Student: What chemical problem does this site on 2-oxo-4-hydroxy-4-carboxy-5-ureidoimidazoline decarboxylase pose?

Tutor: It is a broad, mostly helical surface with polar groups scattered among hydrophobic ones. A binder must cover the greasy parts without leaving buried polar groups unpaired. The structures and every verdict on binding here come from computation, not experiment.

Student: The target sequence is: MTTATSATLSAHLAQFPDVLEQLTAAHEAAWVTVDPHILELCRLRIASMLGAEAELAIDMPQAALTAEKRSALSQWPLSPLFTESEKACLAFTEEFVIDVASLQENTAMRVGELLGQQELADFVSALLVVEQRIRISLAWQTLFGEDQ

The starting binder, 66 residues with two helices, is: MKKEKIKIIYIITSELLKEFKEMQKELKKLFKKIISEEFSDSFFKKFVKRYEKNIKELLKEMKKKI

Computed backbone of the complex, before any changes:
Amino acid sequence: MTTATSATLSAHLAQFPDVLEQLTAAHEAAWVTVDPHILELCRLRIASMLGAEAELAIDMPQAALTAEKRSALSQWPLSPLFTESEKACLAFTEEFVIDVASLQENTAMRVGELLGQQELADFVSALLVVEQRIRISLAWQTLFGEDQ
Amino acid sequence: MKKEKIKIIYIITSELLKEFKEMQKELKKLFKKIISEEFSDSFFKKFVKRYEKNIKELLKEMKKKI
Repeated sequence: MTTATSATLSAHLAQFPDVLEQLTAAHEAAWVTVDPHILELCRLRIASMLGAEAELAIDMPQAALTAEKRSALSQWPLSPLFTESEKACLAFTEEFVIDVASLQENTAMRVGELLGQQELADFVSALLVVEQRIRISLAWQTLFGEDQ
Repeated sequence: MKKEKIKIIYIITSELLKEFKEMQKELKKLFKKIISEEFSDSFFKKFVKRYEKNIKELLKEMKKKI
């Protein structure tokens, strides 16, 4: 267990307060626009795939994610705790993190079929920012985490 | 903040921004292939482009400290 990523990022970016405010606002906008339960599952999956332990420690209460479902996430394809929409989004997220250029059309089409085409576009836009926030947080934590 | 670490995180953040832009290009290609209806890119423009601008501003502020 490491320090919470939001607290760590706030400390590292404290000297850049306008940027921190805007990055925080972008983060919050994603959870207002996209289903917060689905987005939180995908955020945690990204953090797990990238080894971002500080991100894994963050709790997003608005997602209403149970401890049981959270612990099952590493085995999501075989778990009955996840809906078909959630599994489609998780499959998309894994391919997205591995290599977006190789992302299968059928994987993306499945999300669009289950959520709607506008919702797919919104989900992917949120996922872009969520992933980048995780990668930035991981880089800063790796480099400056011992300095705090 | 150590100057050496600031230089390293500047390079890493700059490369992450480059990758973010490339990912946007790949996703736009994907959307052209699979979305058959007109969709609003309002959230993408407002959200993703603002994020990109904010990271550019962060890089600018970091460079002042190098």

What does F47Y, in the binder's second helix, do?

Tutor: It is predicted to be neutral. Phe47 lies against the target's Ala26, Ala29, Ala30, Ser125, Ala126 and Val129. Tyrosine keeps only Ala26 and Ala29, but the binder's Phe43 reaches Ala29 and Ala30, perhaps compensating.

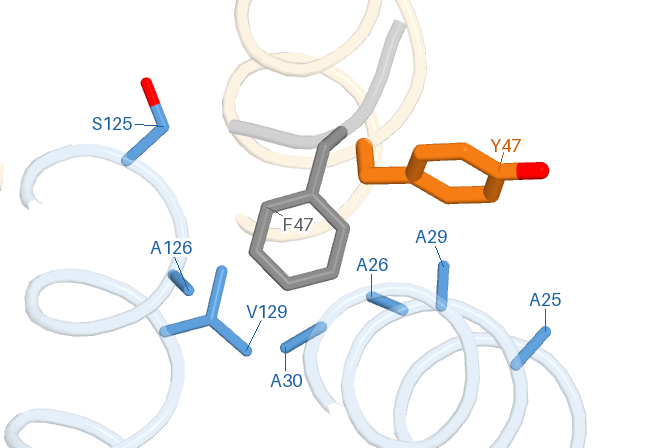
F47Y beside target Ala26, Ala29, Ala30 and Val129, with the old side chain gray, the new one orange and target residues blue. Throughout, dashed lines are the polar contacts of just the one model drawn; the description keeps to bonds found in a majority of the models.

Student: And M23Q, in the first helix?

Tutor: That design is a better predicted binder and becomes the incumbent. Glutamine keeps methionine's contacts with the target's Phe96, Val100 and Leu128 and adds a hydrogen bond to Glu131. Its similar length and polar tip probably suit a greasy patch bordered by a carboxylate. Elsewhere, the binder's Phe31 gains target Phe92, while backbone hydrogen bonds to target Gln117 and Gln118 disappear.

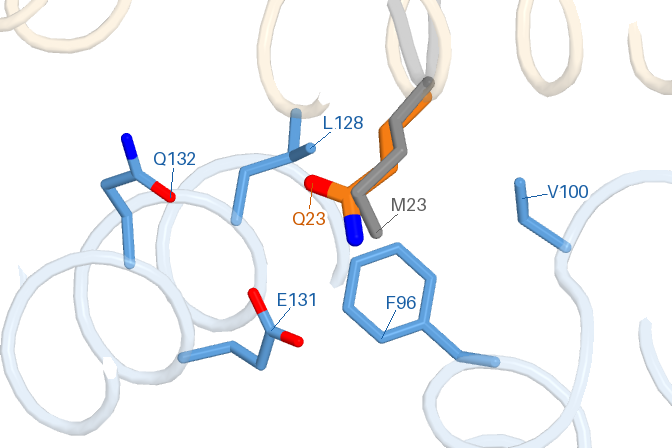
M23Q with target Phe96, Val100, Leu128 and Glu131.

Student: With Gln23 carried forward, what about Y51W in the second helix?

Tutor: Predicted binding stays about level. Both rings touch the target's Leu23, Ala26 and Val129. Tryptophan adds Arg133 and turns a contact with Gln132 into a hydrogen bond, without evident benefit.

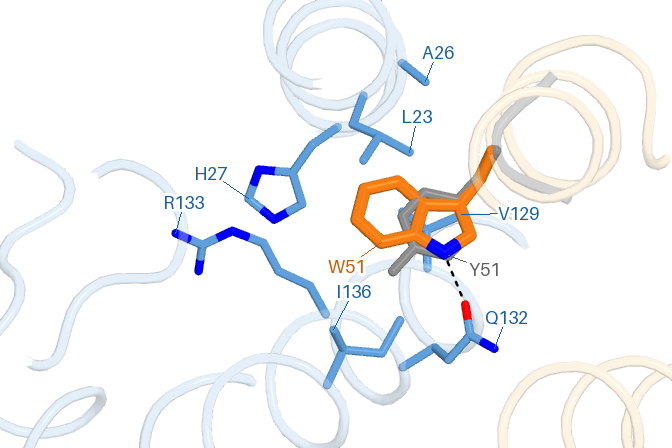
Y51W among target Leu23, Val129, Gln132 and Arg133.

Student: And its neighbor, R50Q?

Tutor: That replacement is predicted to be neutral. Arginine only grazes the target's Gln22, Ala26 and Ala29, and glutamine only Gln22, so there is probably little to lose.

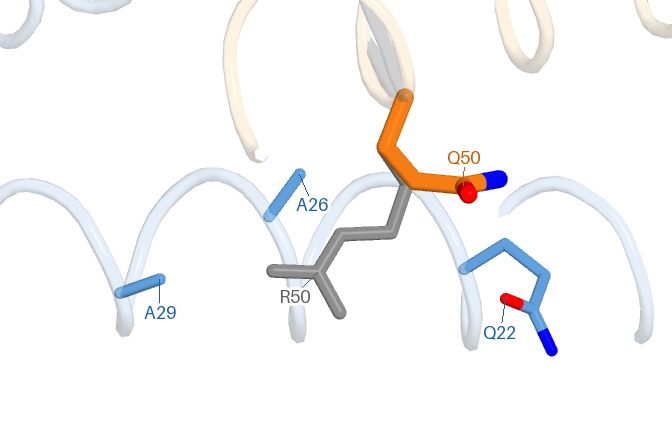
R50Q near target Gln22, Ala26 and Ala29.

Student: What happens with L58Y, farther along that helix?

Tutor: The design is neither a better nor a poorer predicted binder. Tyrosine retains leucine's contacts with the target's Leu13, Phe16 and Val19, reaches Trp140 and hydrogen-bonds to His12. The binder's Met62 loses Trp140, however, so the gain may partly be an exchange.

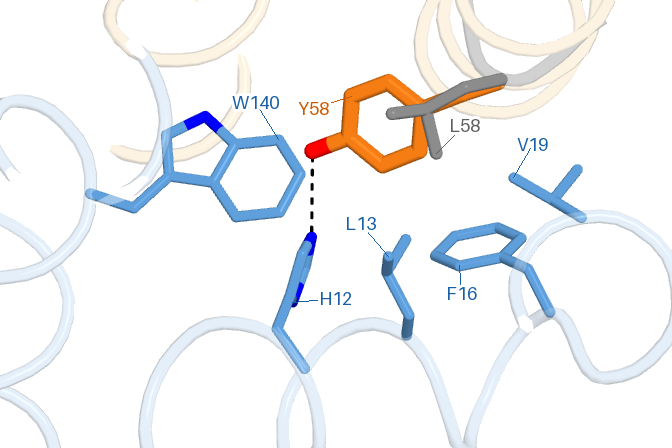
L58Y with target His12, Leu13, Phe16, Val19 and Trp140.

Student: How does I9V fare, early in the first helix?

Tutor: It leaves predicted binding much the same. The shorter valine gives up the target's Ala139 but keeps Trp140, Leu143 and Phe144, apparently covering enough of this hydrophobic patch.

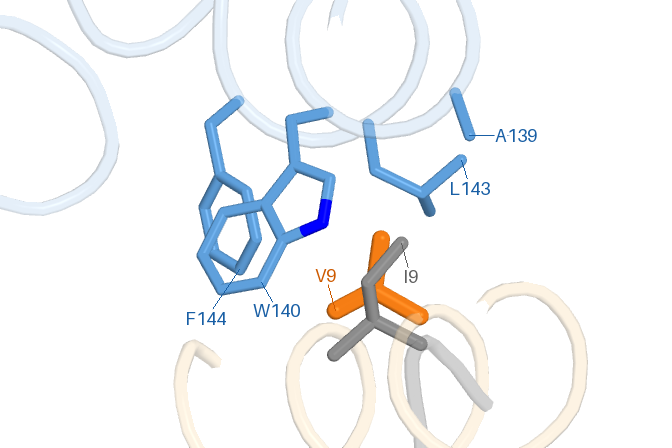
I9V against target Ala139, Trp140, Leu143 and Phe144.

Student: What about M1Y, at the N-terminus?

Tutor: It is predicted to be neutral. In the incumbent, Met1 has no persistent contact. Tyrosine touches the target's Gln15 and Phe144 and hydrogen-bonds to the backbone of His12, but a chain end may be too mobile to profit.

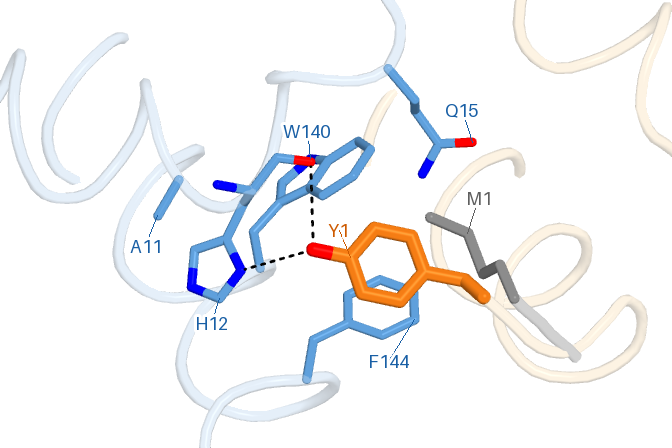
M1Y near target His12, Gln15 and Phe144.

Student: And F47I?

Tutor: Predicted binding hardly moves. Isoleucine keeps the target's Ala30, Ser125 and Val129 while losing Ala29, Thr33 and Ala126. The ring's wider reach seems dispensable.

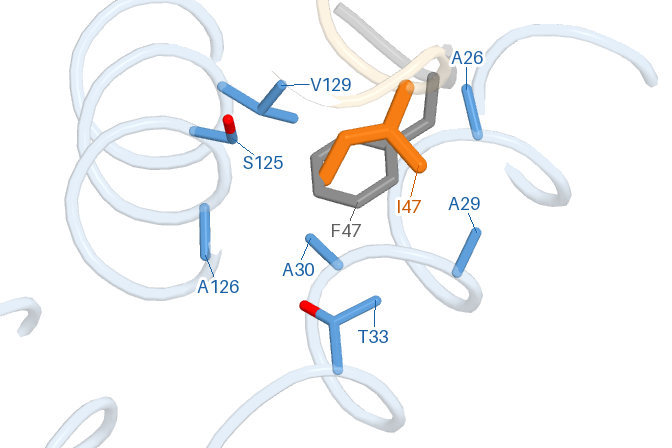
F47I with target Ala29, Ala30, Thr33, Ser125 and Val129.

Student: What does E26W do in the first helix?

Tutor: It is predicted to weaken binding, so the incumbent keeps Glu26. Both residues touch the target's Val100 and Ala101, and tryptophan adds Leu103 and a hydrogen bond to the Ala101 backbone. Yet the binder's Gln24, Leu30 and Phe31 lose target Leu128, Leu103 and Phe92, respectively. The bulky ring may unseat the helix, costing more than it gains.

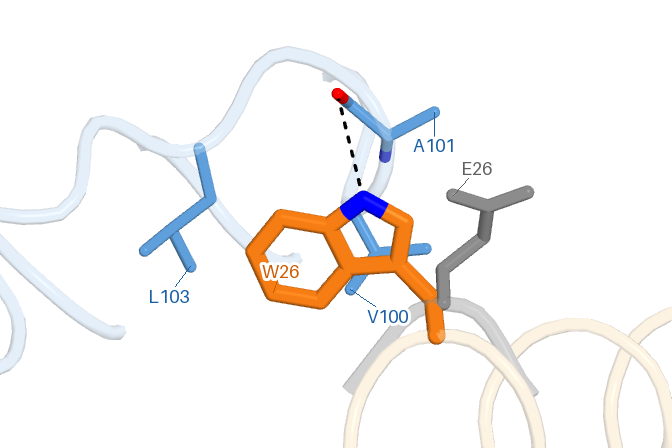
E26W beside target Val100, Ala101 and Leu103.

Student: And I55G, in the second helix?

Tutor: The replacement is predicted to be neutral. Isoleucine rests against the target's Leu23 and Ile136, whereas glycine just brushes Leu23. The binder's Arg50 gains a hydrogen bond to target Gln22 as Asn54 loses one, but the contacts do not really explain the tolerance.

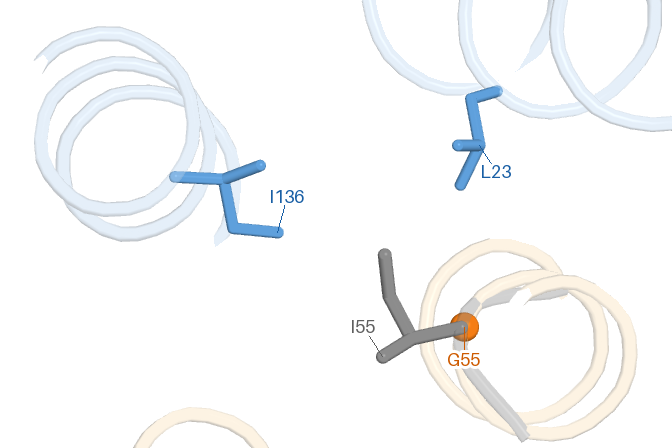
I55G with target Leu23 and Ile136.

Student: How about F20Y+I35L+N54G, spanning both helices?

Tutor: Together they are predicted to strengthen binding, and this design becomes the incumbent. Tyr20 meets the target's Leu128 and Gln132, as phenylalanine does. Leu35 has a fainter contact with target Gln117 than isoleucine. Gly54 gives up asparagine's hydrogen bond to the target's Gln22 backbone and only skims Val19, Gln22 and Leu23.

Meanwhile, the binder's Phe31, Phe43 and Phe47 gain target Ala108, Val124 and Ala26, respectively, although some other contacts go. The helices may settle more comfortably, but no single replacement can be credited.

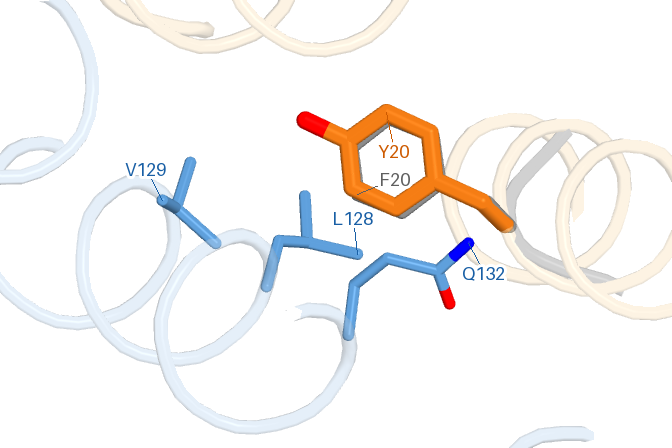
F20Y with target Leu128, Val129 and Gln132.

Student: With those three carried forward too, what does E26D do?

Tutor: Predicted binding is essentially unchanged. Aspartate keeps the charge and the target's Ala101 but loses Val100. Set beside tryptophan, this suggests that the position accepts shortening more readily than bulk.

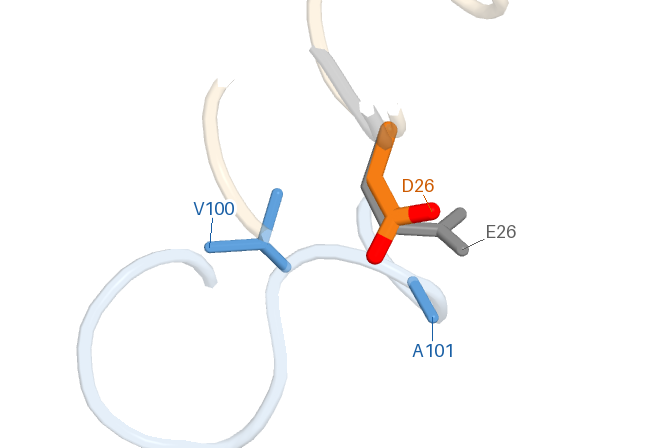
E26D beside target Val100 and Ala101.

Student: And F47S+R50I+Y51W, all in the second helix?

Tutor: The combination is predicted to be neutral. Ser47 keeps the target's Ala26, Ala29 and Ala30 but loses Thr33, Ser125, Ala126 and Val129. Ile50 meets Ala26 more firmly than arginine, and Trp51 keeps tyrosine's partners. Either these offset the loss or Phe47 matters less than its reach suggests.

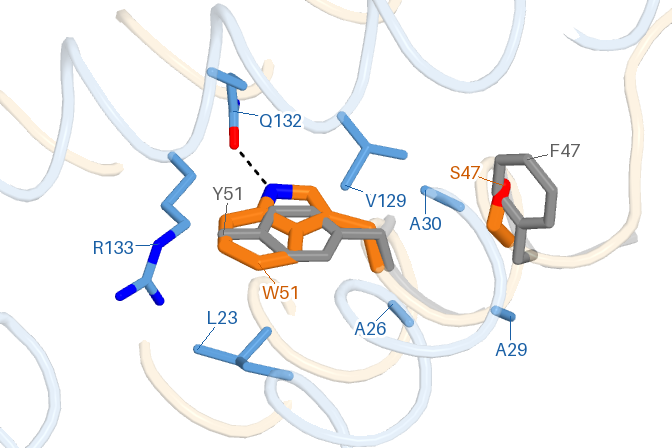
Y51W and F47S with target Leu23, Ala26, Ala30, Val129 and Gln132.

Student: What about T13I, in the first helix?

Tutor: It makes little predicted difference. Threonine's hydrogen bond to the target's Trp140 gives way to a nonpolar contact with the same residue, apparently an even trade.

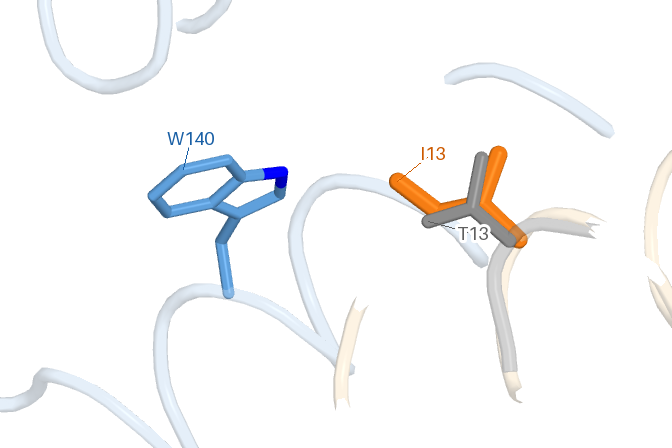
T13I next to target Trp140.

Student: How does L17M+Y51R+G54A fare, across both helices?

Tutor: That design is a far poorer predicted binder and is not kept. Met17, like leucine, scarcely reaches the target's Gln132. Arg51 keeps Leu23, Val129 and Arg133, loses Ala26 and hydrogen-bonds to Gln132. Ala54 sits more firmly against Gln22 and Leu23 than glycine. Elsewhere, the salt bridge from binder Lys5 to target Asp147 goes, as does the backbone hydrogen bond from binder Leu16 to target Gln132.

A positive charge among hydrophobic residues and beside the target's Arg133 is a plausible cause. Ala54 might also crowd the interface, and the effects cannot be separated.

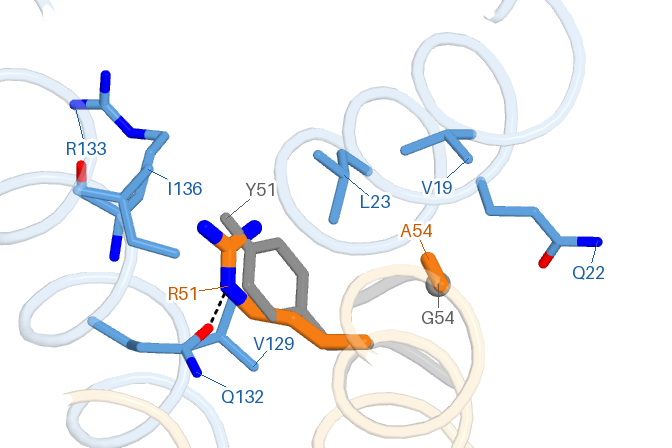
Y51R and G54A with target Gln22, Leu23, Val129, Gln132 and Arg133.

Student: And Y51W alone, on this incumbent?

Tutor: Again it is predicted to be neutral. Tryptophan keeps tyrosine's contacts with the target's Leu23, Ala26, Val129, Gln132 and Arg133 and adds a hydrogen bond to Gln132. Either ring seems to fit.

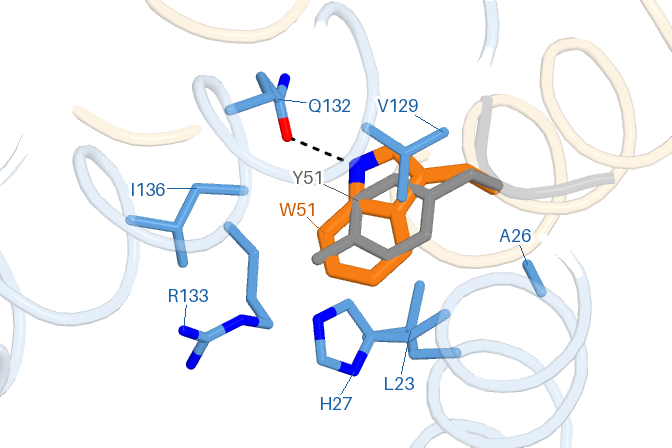
Y51W among target Leu23, Ala26, Val129, Gln132 and Arg133.

Student: Which design is best overall?

Tutor: The one carrying F20Y+M23Q+I35L+N54G. It is a far better predicted binder than the start, with a confidently modelled interface.

Its sequence is: MKKEKIKIIYIITSELLKEYKEQQKELKKLFKKILSEEFSDSFFKKFVKRYEKGIKELLKEMKKKI

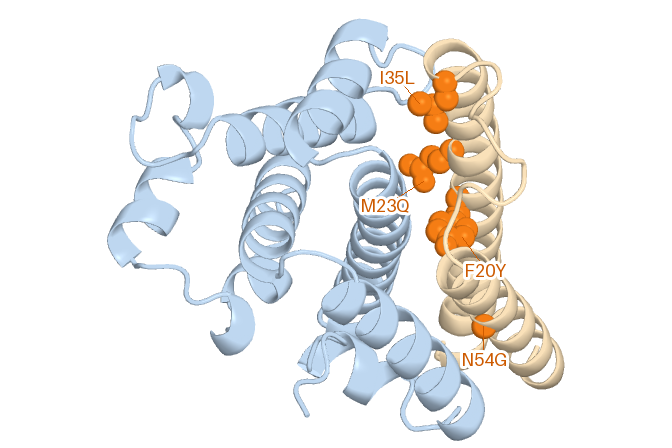
The final complex, with the target pale blue, the binder pale orange and side chains that differ from the start as orange spheres.

Student: So what does this target want from a binder?

Tutor: The predictions favor two helices covering its hydrophobic patches. In the first, the binder's Ile9 meets target Trp140, Leu143 and Phe144, while Leu27, Leu30 and Phe31 cover the stretch around target Phe92, Phe96, Leu103 and Val124. In the second, Tyr51 spans target Leu23 and Val129, and Leu58 and Met62 meet target Phe16. Binder Lys5, Lys33 and Lys45 pair with target Asp147, Glu105 and Asp122. Many of these positions are never varied, so their importance is inferred from contacts.

The clearest preference is glutamine at binder position 23, long enough to lie along the hydrophobic patch and able to hydrogen-bond to target Glu131. Tyr20, Leu35 and Gly54 are favored as a set. Position 51 takes tyrosine or tryptophan, 26 takes either acidic residue, and 9, 13, 47, 50, 55 and 58 allow some latitude.

The predictions argue against tryptophan at 26 and against combining Met17, Arg51 and Ala54. Extra contacts or hydrogen bonds alone do not reliably improve predicted binding, so check what each replacement costs its neighbors.